# A nanobody against an archaeal MGMT family protein

The surface this nanobody covers is a patch of loops and helices on the MGMT family protein of Geoglobus ahangari. A tryptophan and a phenylalanine offer hydrophobic faces, an asparagine offers hydrogen bonds, and lysines and acidic residues lie around them. All structures and binding outcomes here come from computation, and none has been measured.

Target sequence: MLERIIVKWDPSFVLEVEKGTVKRAYFGNEGDEIITTDFSKKLKKELRKYFKGTTTDFEWVNVEYPKSSERILKEVRKIPFGKTVTYGDLAKRLRTSPRAVGVALRMNRIPVIIPCHRVVAKRGLGGYSYGIEIKRKLLSLENP

Starting nanobody: EVQLVESGGGLVQAGGSLRLSCVASGITISTYAMAWYRQPPGNERDWVATIYKSLKIYADSVKGRFTVSRDNAKNTLYLQMNSLEPEDTATYYCWDITNSIWGQGTLVTVSS

Predicted complex (target, then binder):
Amino acid sequence: MLERIIVKWDPSFVLEVEKGTVKRAYFGNEGDEIITTDFSKKLKKELRKYFKGTTTDFEWVNVEYPKSSERILKEVRKIPFGKTVTYGDLAKRLRTSPRAVGVALRMNRIPVIIPCHRVVAKRGLGGYSYGIEIKRKLLSLENP
Amino acid sequence: EVQLVESGGGLVQAGGSLRLSCVASGITISTYAMAWYRQPPGNERDWVATIYKSLKIYADSVKGRFTVSRDNAKNTLYLQMNSLEPEDTATYYCWDITNSIWGQGTLVTVSS
């Protein structure tokens, strides 16, 4: 029932999947891989393409959102591969504050699939819950 | 206002077939990821199938028996269910993955 996908990268990317839904993802701290469904097999295949720099669309991936940040994180999912938006631009689109956007991004438990790394400051990268070096690597991967 | 309405459920004998429909309004389903889930009596919702563009994937328990499809002109998602078993008895829900919207559900009862 619970599945665990491990995608090799530096560091490795790990996803926890249950009943066709990604529950959580993170970098590093590998355990045992458990893949039993076509959902997880396909997701691993697409993630391997993504981490090689191939334009990849994850809109088909059902995820579990934190309730209080769902609205903002859904908008983040609309940011295309290789593109970025600022906290301010996203806040204006959602008729909220850049601070509220920042809070929602820190609550994202599913990086890459919900591409919070694509939200940046006007000057520089801004923060990233999974480490600023990983954010930089992901952005470079998408726009070399 | 986005709305998803399932229909086509009912009582069927084991080995039979049913086709479920999910009519969408307020969205154009051709651009969104859609899924079917089912909730057996007294149990949690289980994933059944996902469709997105040309992608169609299935839970192991239904693979080879169920087919997901859509008719973009009618803005309708379908689930063709063949070789039905009593274990397929559940309320079937259409799920808009992109917008996180459930339909109302349609009950399928498979008798032995």

Residues are numbered sequentially along each chain, without an antibody numbering scheme. Each candidate adds mutations to the baseline, the best design so far, and is compared with it.

## CDR1

Y32, in the binder's CDR1, has no lasting contact with the target. Is Y32N expected to increase affinity?

Yes, an increase is expected, and Y32N enters the baseline. The asparagine also makes no lasting contact, although the binder's K63 now rests against target D38. These contacts do not clearly explain the gain.

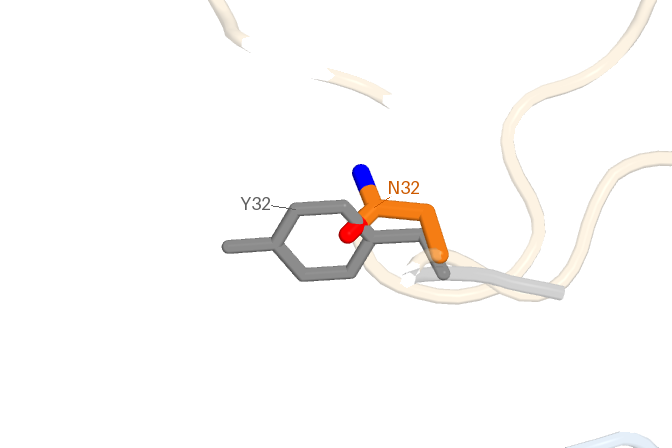
Y32N is shown with the old side chain gray and the new one orange; target residues, blue in close-ups, are too distant to be drawn here. Throughout, dashed lines are the polar contacts of just the one model drawn; only those that persist from model to model count as bonds in the text.

## The loops facing target W60 and N62

L55, in the binder's CDR2, lies against target K42 and W60. What does L55F do to binding?

Predicted binding is greatly reduced, and the nanobody can no longer be placed reliably on the target. A rigid ring may fit poorly where leucine sat.

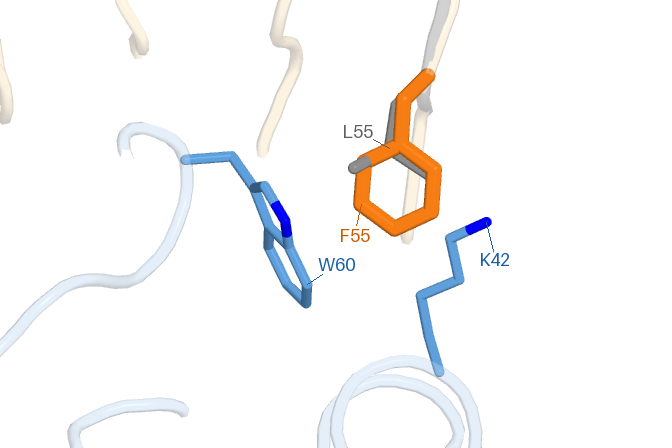
L55F is shown with target K42 and W60.

In CDR3, the binder's I97 touches target N62. Would you expect I97V to loosen its hold?

Yes, the modelled hold loosens sharply, leaving no trustworthy arrangement to inspect. Valine is only one carbon smaller, which suggests that this baseline has little packing to spare here.

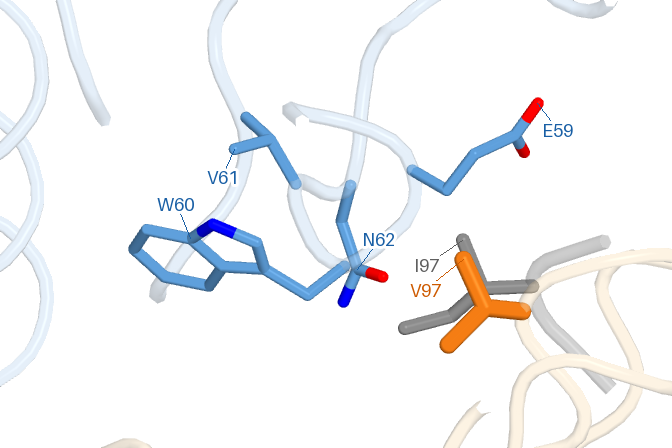
I97V is shown with target E59, W60, V61 and N62.

L55G removes the binder side chain that meets target K42 and W60. Is it a gain-of-affinity mutation?

No, predicted affinity falls steeply, and no convincing complex forms. Lost packing or a more flexible CDR2 may be costly when the rest of the binder stays as it is.

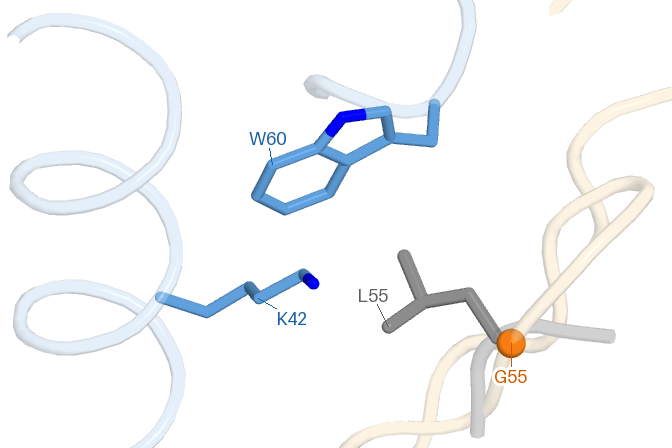
L55G is shown with target K42 and W60.

The binder's S100, in CDR3, hydrogen-bonds to target E70 and K74, while its L55 meets target K42 and W60. Would L55F/S100R be a step backward?

Yes, computed binding is far worse, with no dependable placement. L55F does that alone, so we learn only that the arginine does not rescue it.

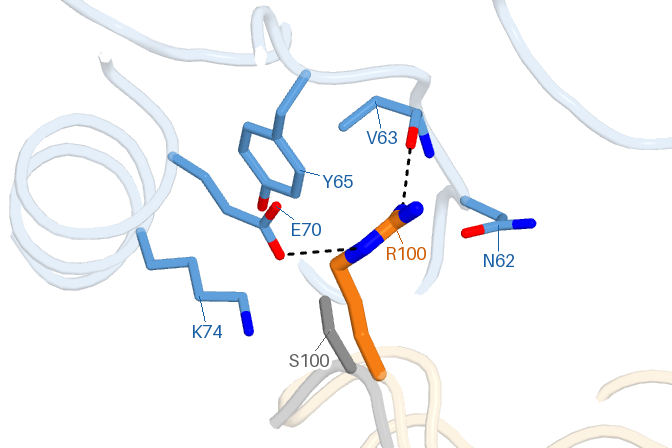
S100R is shown with target N62, Y65, E70 and K74.

I97R/S100N changes both the binder's contact with target N62 and its hydrogen bonds to target E70 and K74. Is the pair expected to raise affinity?

No, a large decrease is expected, and the binding geometry becomes uncertain. A long, charged arginine may be a poor substitute for compact isoleucine, but either mutation could be responsible.

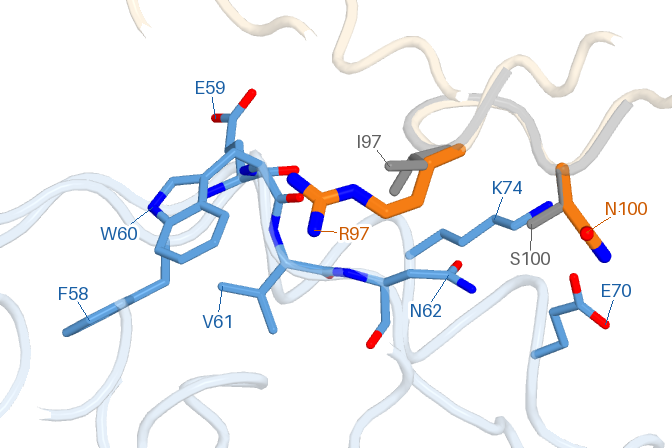
I97R/S100N is shown with target residues including W60, N62, E70 and K74.

The binder's A33, in CDR1, and L55 both touch target W60, with the leucine also reaching target K42. How does A33S/L55I affect binding?

Modelled binding is much reduced, and no reliable contacts can be read. Serine brings a hydroxyl to a hydrophobic contact, and isoleucine branches closer to the backbone than leucine. Either might disturb the fit around the tryptophan.

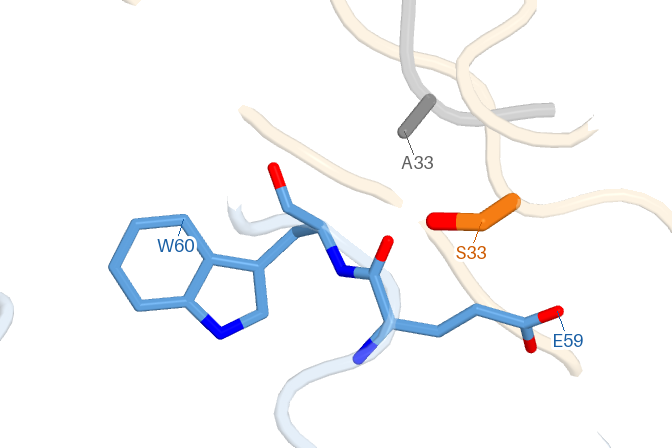
A33S is shown with target E59 and W60.

L55W puts the largest side chain where the binder's leucine meets target K42 and W60. Would you expect a looser hold?

Yes, the predicted hold loosens, though less than with phenylalanine. The binder's W55 keeps both neighbours and reaches target E46, and its I97 gains contact with target W60. Its S100 now touches target K74 without hydrogen-bonding to it. That lost bond may contribute, but size alone cannot explain why tryptophan fares better than phenylalanine.

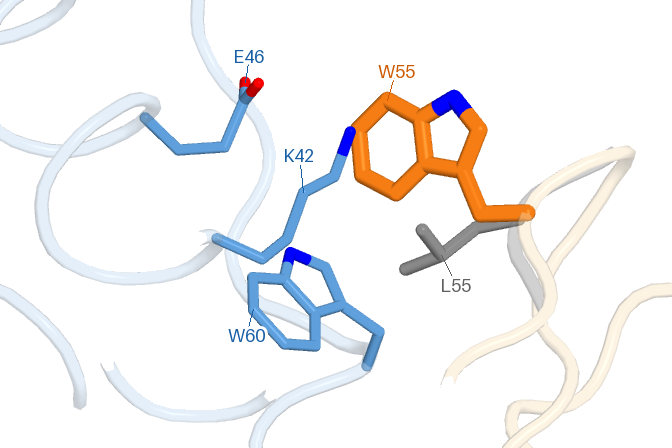
L55W is shown with target K42, E46 and W60.

The binder's Y52, in CDR2, hydrogen-bonds to target D57 and lies against target D57, E59 and W60. Its I97 touches target N62. Does Y52R/I97R gain affinity?

No, computed affinity drops heavily, with no well-defined complex. Arginine might seem to suit the acidic neighbours, but it gives up tyrosine's aromatic face. That loss cannot be separated from the effect of I97R.

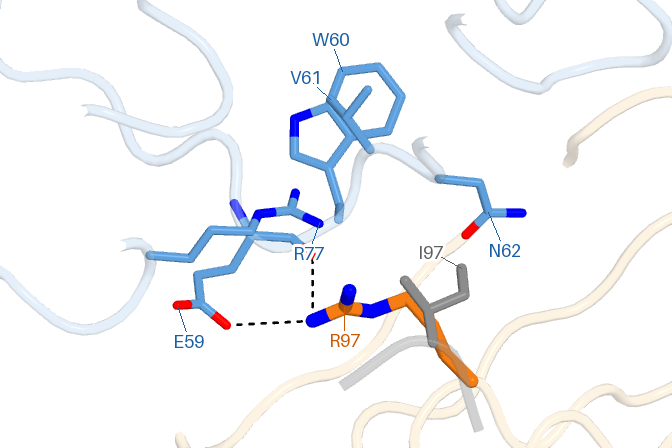
I97R is shown with target E59, W60, N62 and R77.

The binder's W95, in CDR3, presses against target N62 and hydrogen-bonds to it, while its L55 rests on target K42 and W60. Would L55G/W95S be a step backward?

No, it is a predicted step forward, and both mutations join Y32N in the baseline. Neither new residue keeps a steady contact, and the nanobody shifts on the target. Its framework Y37 trades hydrogen bonds to target T21 and N62 for one to the backbone of target G20, against which it also settles. Its E44 bonds to the backbone of target M1, and its A33 leaves target W60.

Since L55G alone is strongly unfavourable, W95S makes the difference in that setting, perhaps by freeing the binder to reseat itself. We do not know what W95S would do alone.

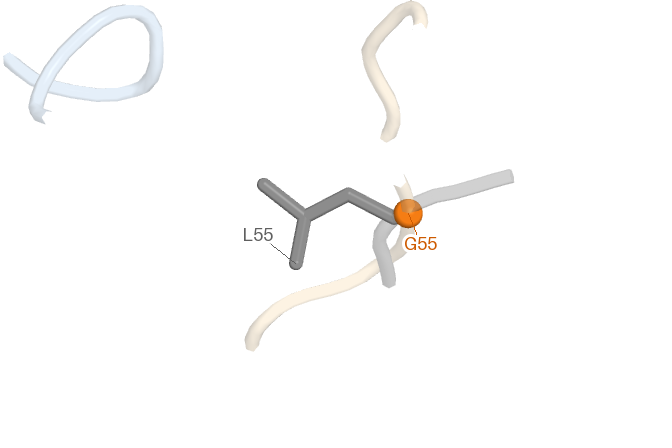
L55G is shown with no target residue near enough to be drawn.

In the shifted complex, the binder's I97 still touches target N62. Is I97V expected to increase affinity here?

No, little change is expected, and the baseline keeps isoleucine. Valine retains the contact, and the backbone of the binder's N99 gains a hydrogen bond to target K74. A mutation that was very costly earlier is now tolerated, possibly because the new arrangement depends less on this side chain.

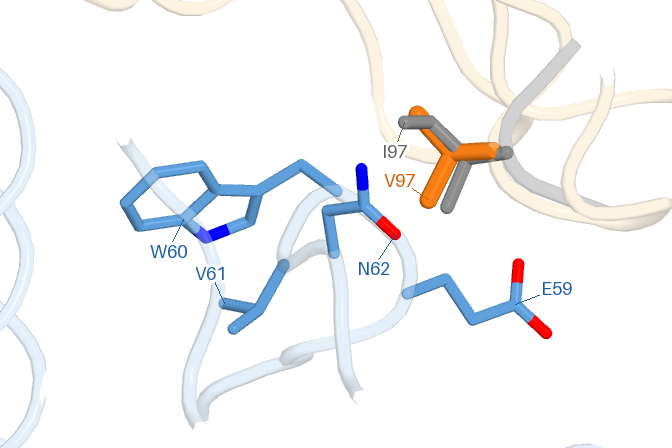
I97V is shown beside target E59, W60, V61 and N62.

## The helix carrying target D38

A59, at the end of the binder's CDR2, sits against target D38. What is the consequence of A59G for binding?

Predicted binding is enhanced, and A59G is carried forward. Glycine only grazes target D38, while the backbone of the binder's S61 gains a hydrogen bond to that aspartate. Removing the methyl group may let the backbone approach more favourably. The gain comes even though the binder's E44 moves near the similarly charged target E18.

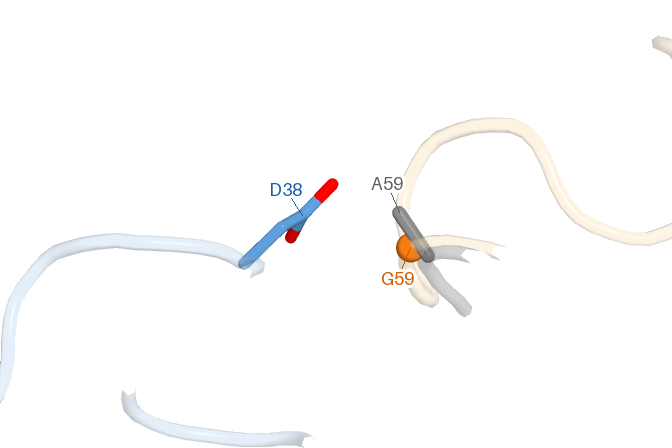
A59G is shown with target D38.

## CDR2 and CDR3, from target D38 to K74

I97L keeps the size of the binder side chain against target N62 but moves its branch. Would you expect that to loosen the hold?

No, the modelled hold is about the same, and isoleucine stays. Leucine preserves the contact, and the binder's S100 gains a hydrogen bond to target E70 without a clear benefit. Since the shift, similar aliphatic residues seem to serve about equally here.

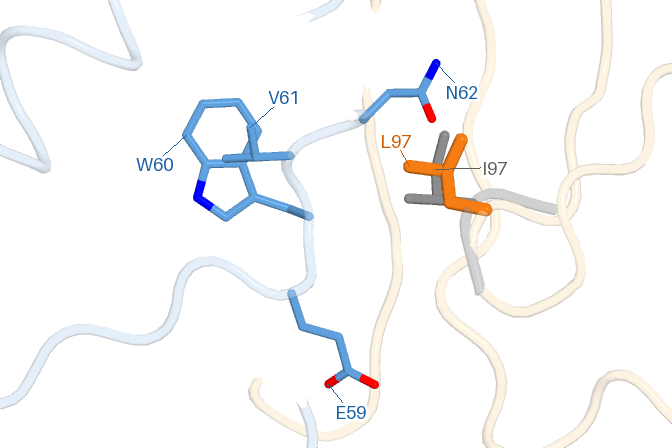
I97L is shown with target E59, W60, V61 and N62.

The binder's T50, in CDR2, lies against target W60, and its I97 against target N62. Is T50Y/I97V a gain-of-affinity pair?

No, predicted affinity is far lower, and no credible placement emerges. Suspicion falls on the bulky tyrosine crowding target W60, because I97V was tolerated after the shift. That comparison came before A59G, however, so the attribution is tentative.

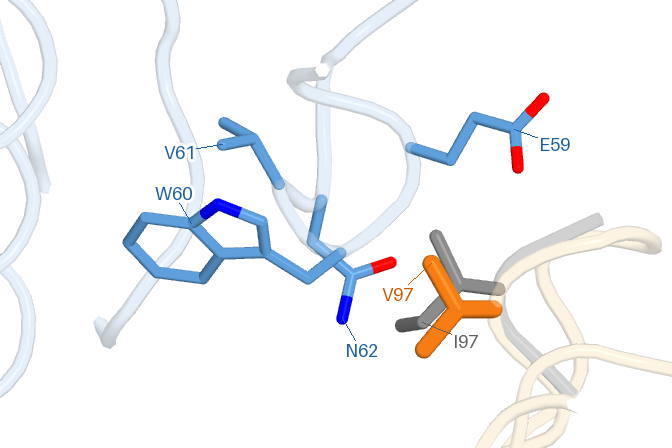
I97V is shown near target E59, W60, V61 and N62.

The binder's G59 grazes target D38, and its S100 hydrogen-bonds to target K74. Would G59D/S100N set the binder back?

Yes, computed binding worsens greatly, and the complex is left unresolved. An aspartate beside target D38 could bring both crowding and repulsion. S100N may also contribute, as it has not been tested alone.

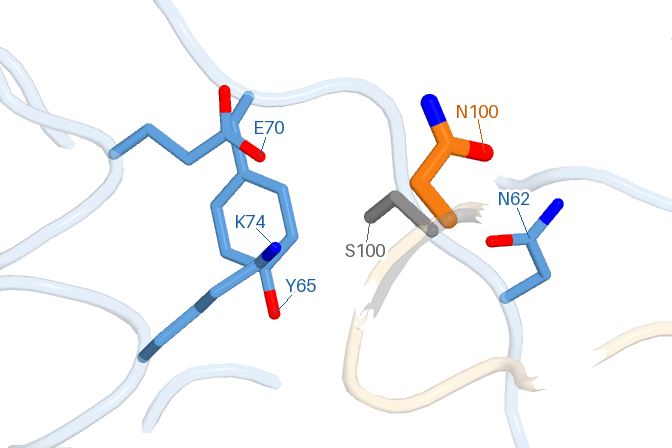
S100N is shown with target N62, Y65, E70 and K74.

T98, in the binder's CDR3, only brushes target K74. Is T98A expected to increase affinity?

No, a large decrease is expected, with no reliable bound structure. So light a contact does not explain the loss. Threonine may instead help CDR3 keep its shape.

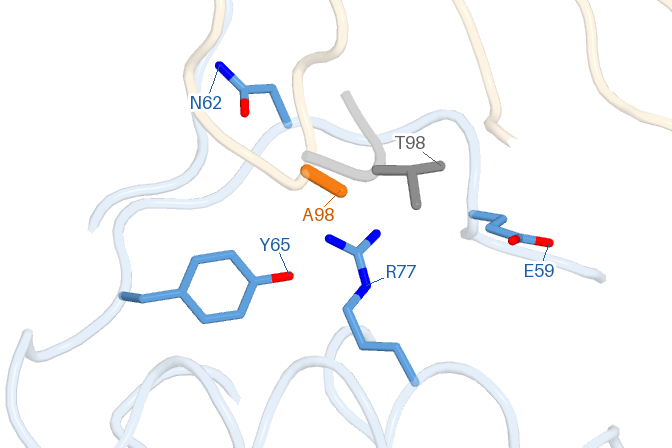
T98A is shown with target E59, N62, Y65 and R77.

The binder's S54, in CDR2, touches and hydrogen-bonds to target D57, while its T98 brushes target K74. What does S54D/T98Y do to binding?

Predicted binding is severely reduced, and the nanobody's position becomes uncertain. The new aspartate could repel target D57, or tyrosine could disrupt whatever threonine does for CDR3. This candidate cannot distinguish the two.

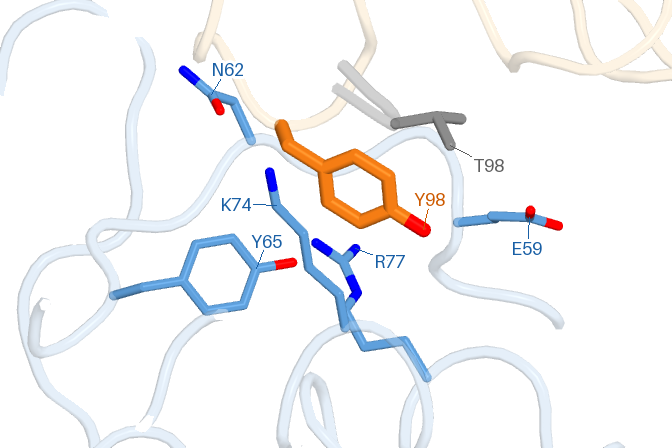
T98Y is shown with target E59, N62, Y65, K74 and R77.

## The whole interface

The best design is Y32N/L55G/A59G/W95S. It is predicted to bind far better than the starting nanobody, and its interface is modelled with confidence.

Final nanobody: EVQLVESGGGLVQAGGSLRLSCVASGITISTNAMAWYRQPPGNERDWVATIYKSGKIYGDSVKGRFTVSRDNAKNTLYLQMNSLEPEDTATYYCSDITNSIWGQGTLVTVSS

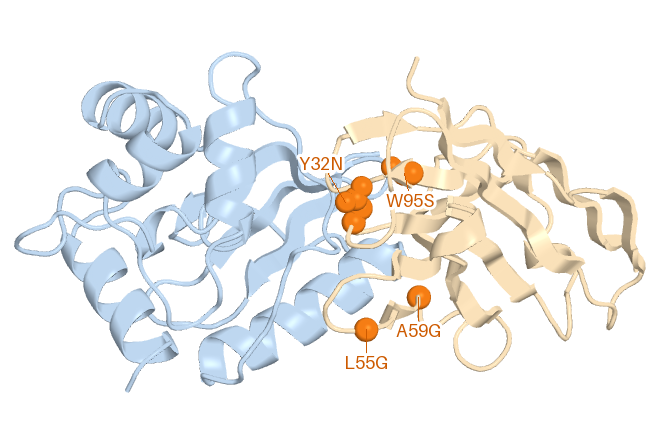
The final complex is shown with the target pale blue, the binder pale orange and the side chains that differ from the start as orange spheres.

What does this target want from a binder? The predictions favor aromatic and compact side chains around target W60, supplied by the binder's W47, T50, Y52 and I57. The binder's W47 also covers target F39. Against target N62, they favor an aliphatic residue at binder position 97, where valine or leucine can replace isoleucine in the shifted arrangement.

Polar contacts surround this core. The binder's S54 hydrogen-bonds to target D57, its S61 to target D38 and its S100 to target K74. Salt bridges join its K53 to target E59 and its D60 to target K42 and K45. Its framework residues Y37, E44 and D46 bond to the target's backbone.

Elsewhere in the binder, the predictions favor asparagine at 32, glycine at 59, threonine at 98, and glycine at 55 together with serine at 95. They disfavor every lone replacement tried for L55. Less certainly, because the evidence comes from paired mutations, they argue against bulk at 50, arginine at 52 or 97, and acidic residues at 54 or 59, which face the target's aspartates.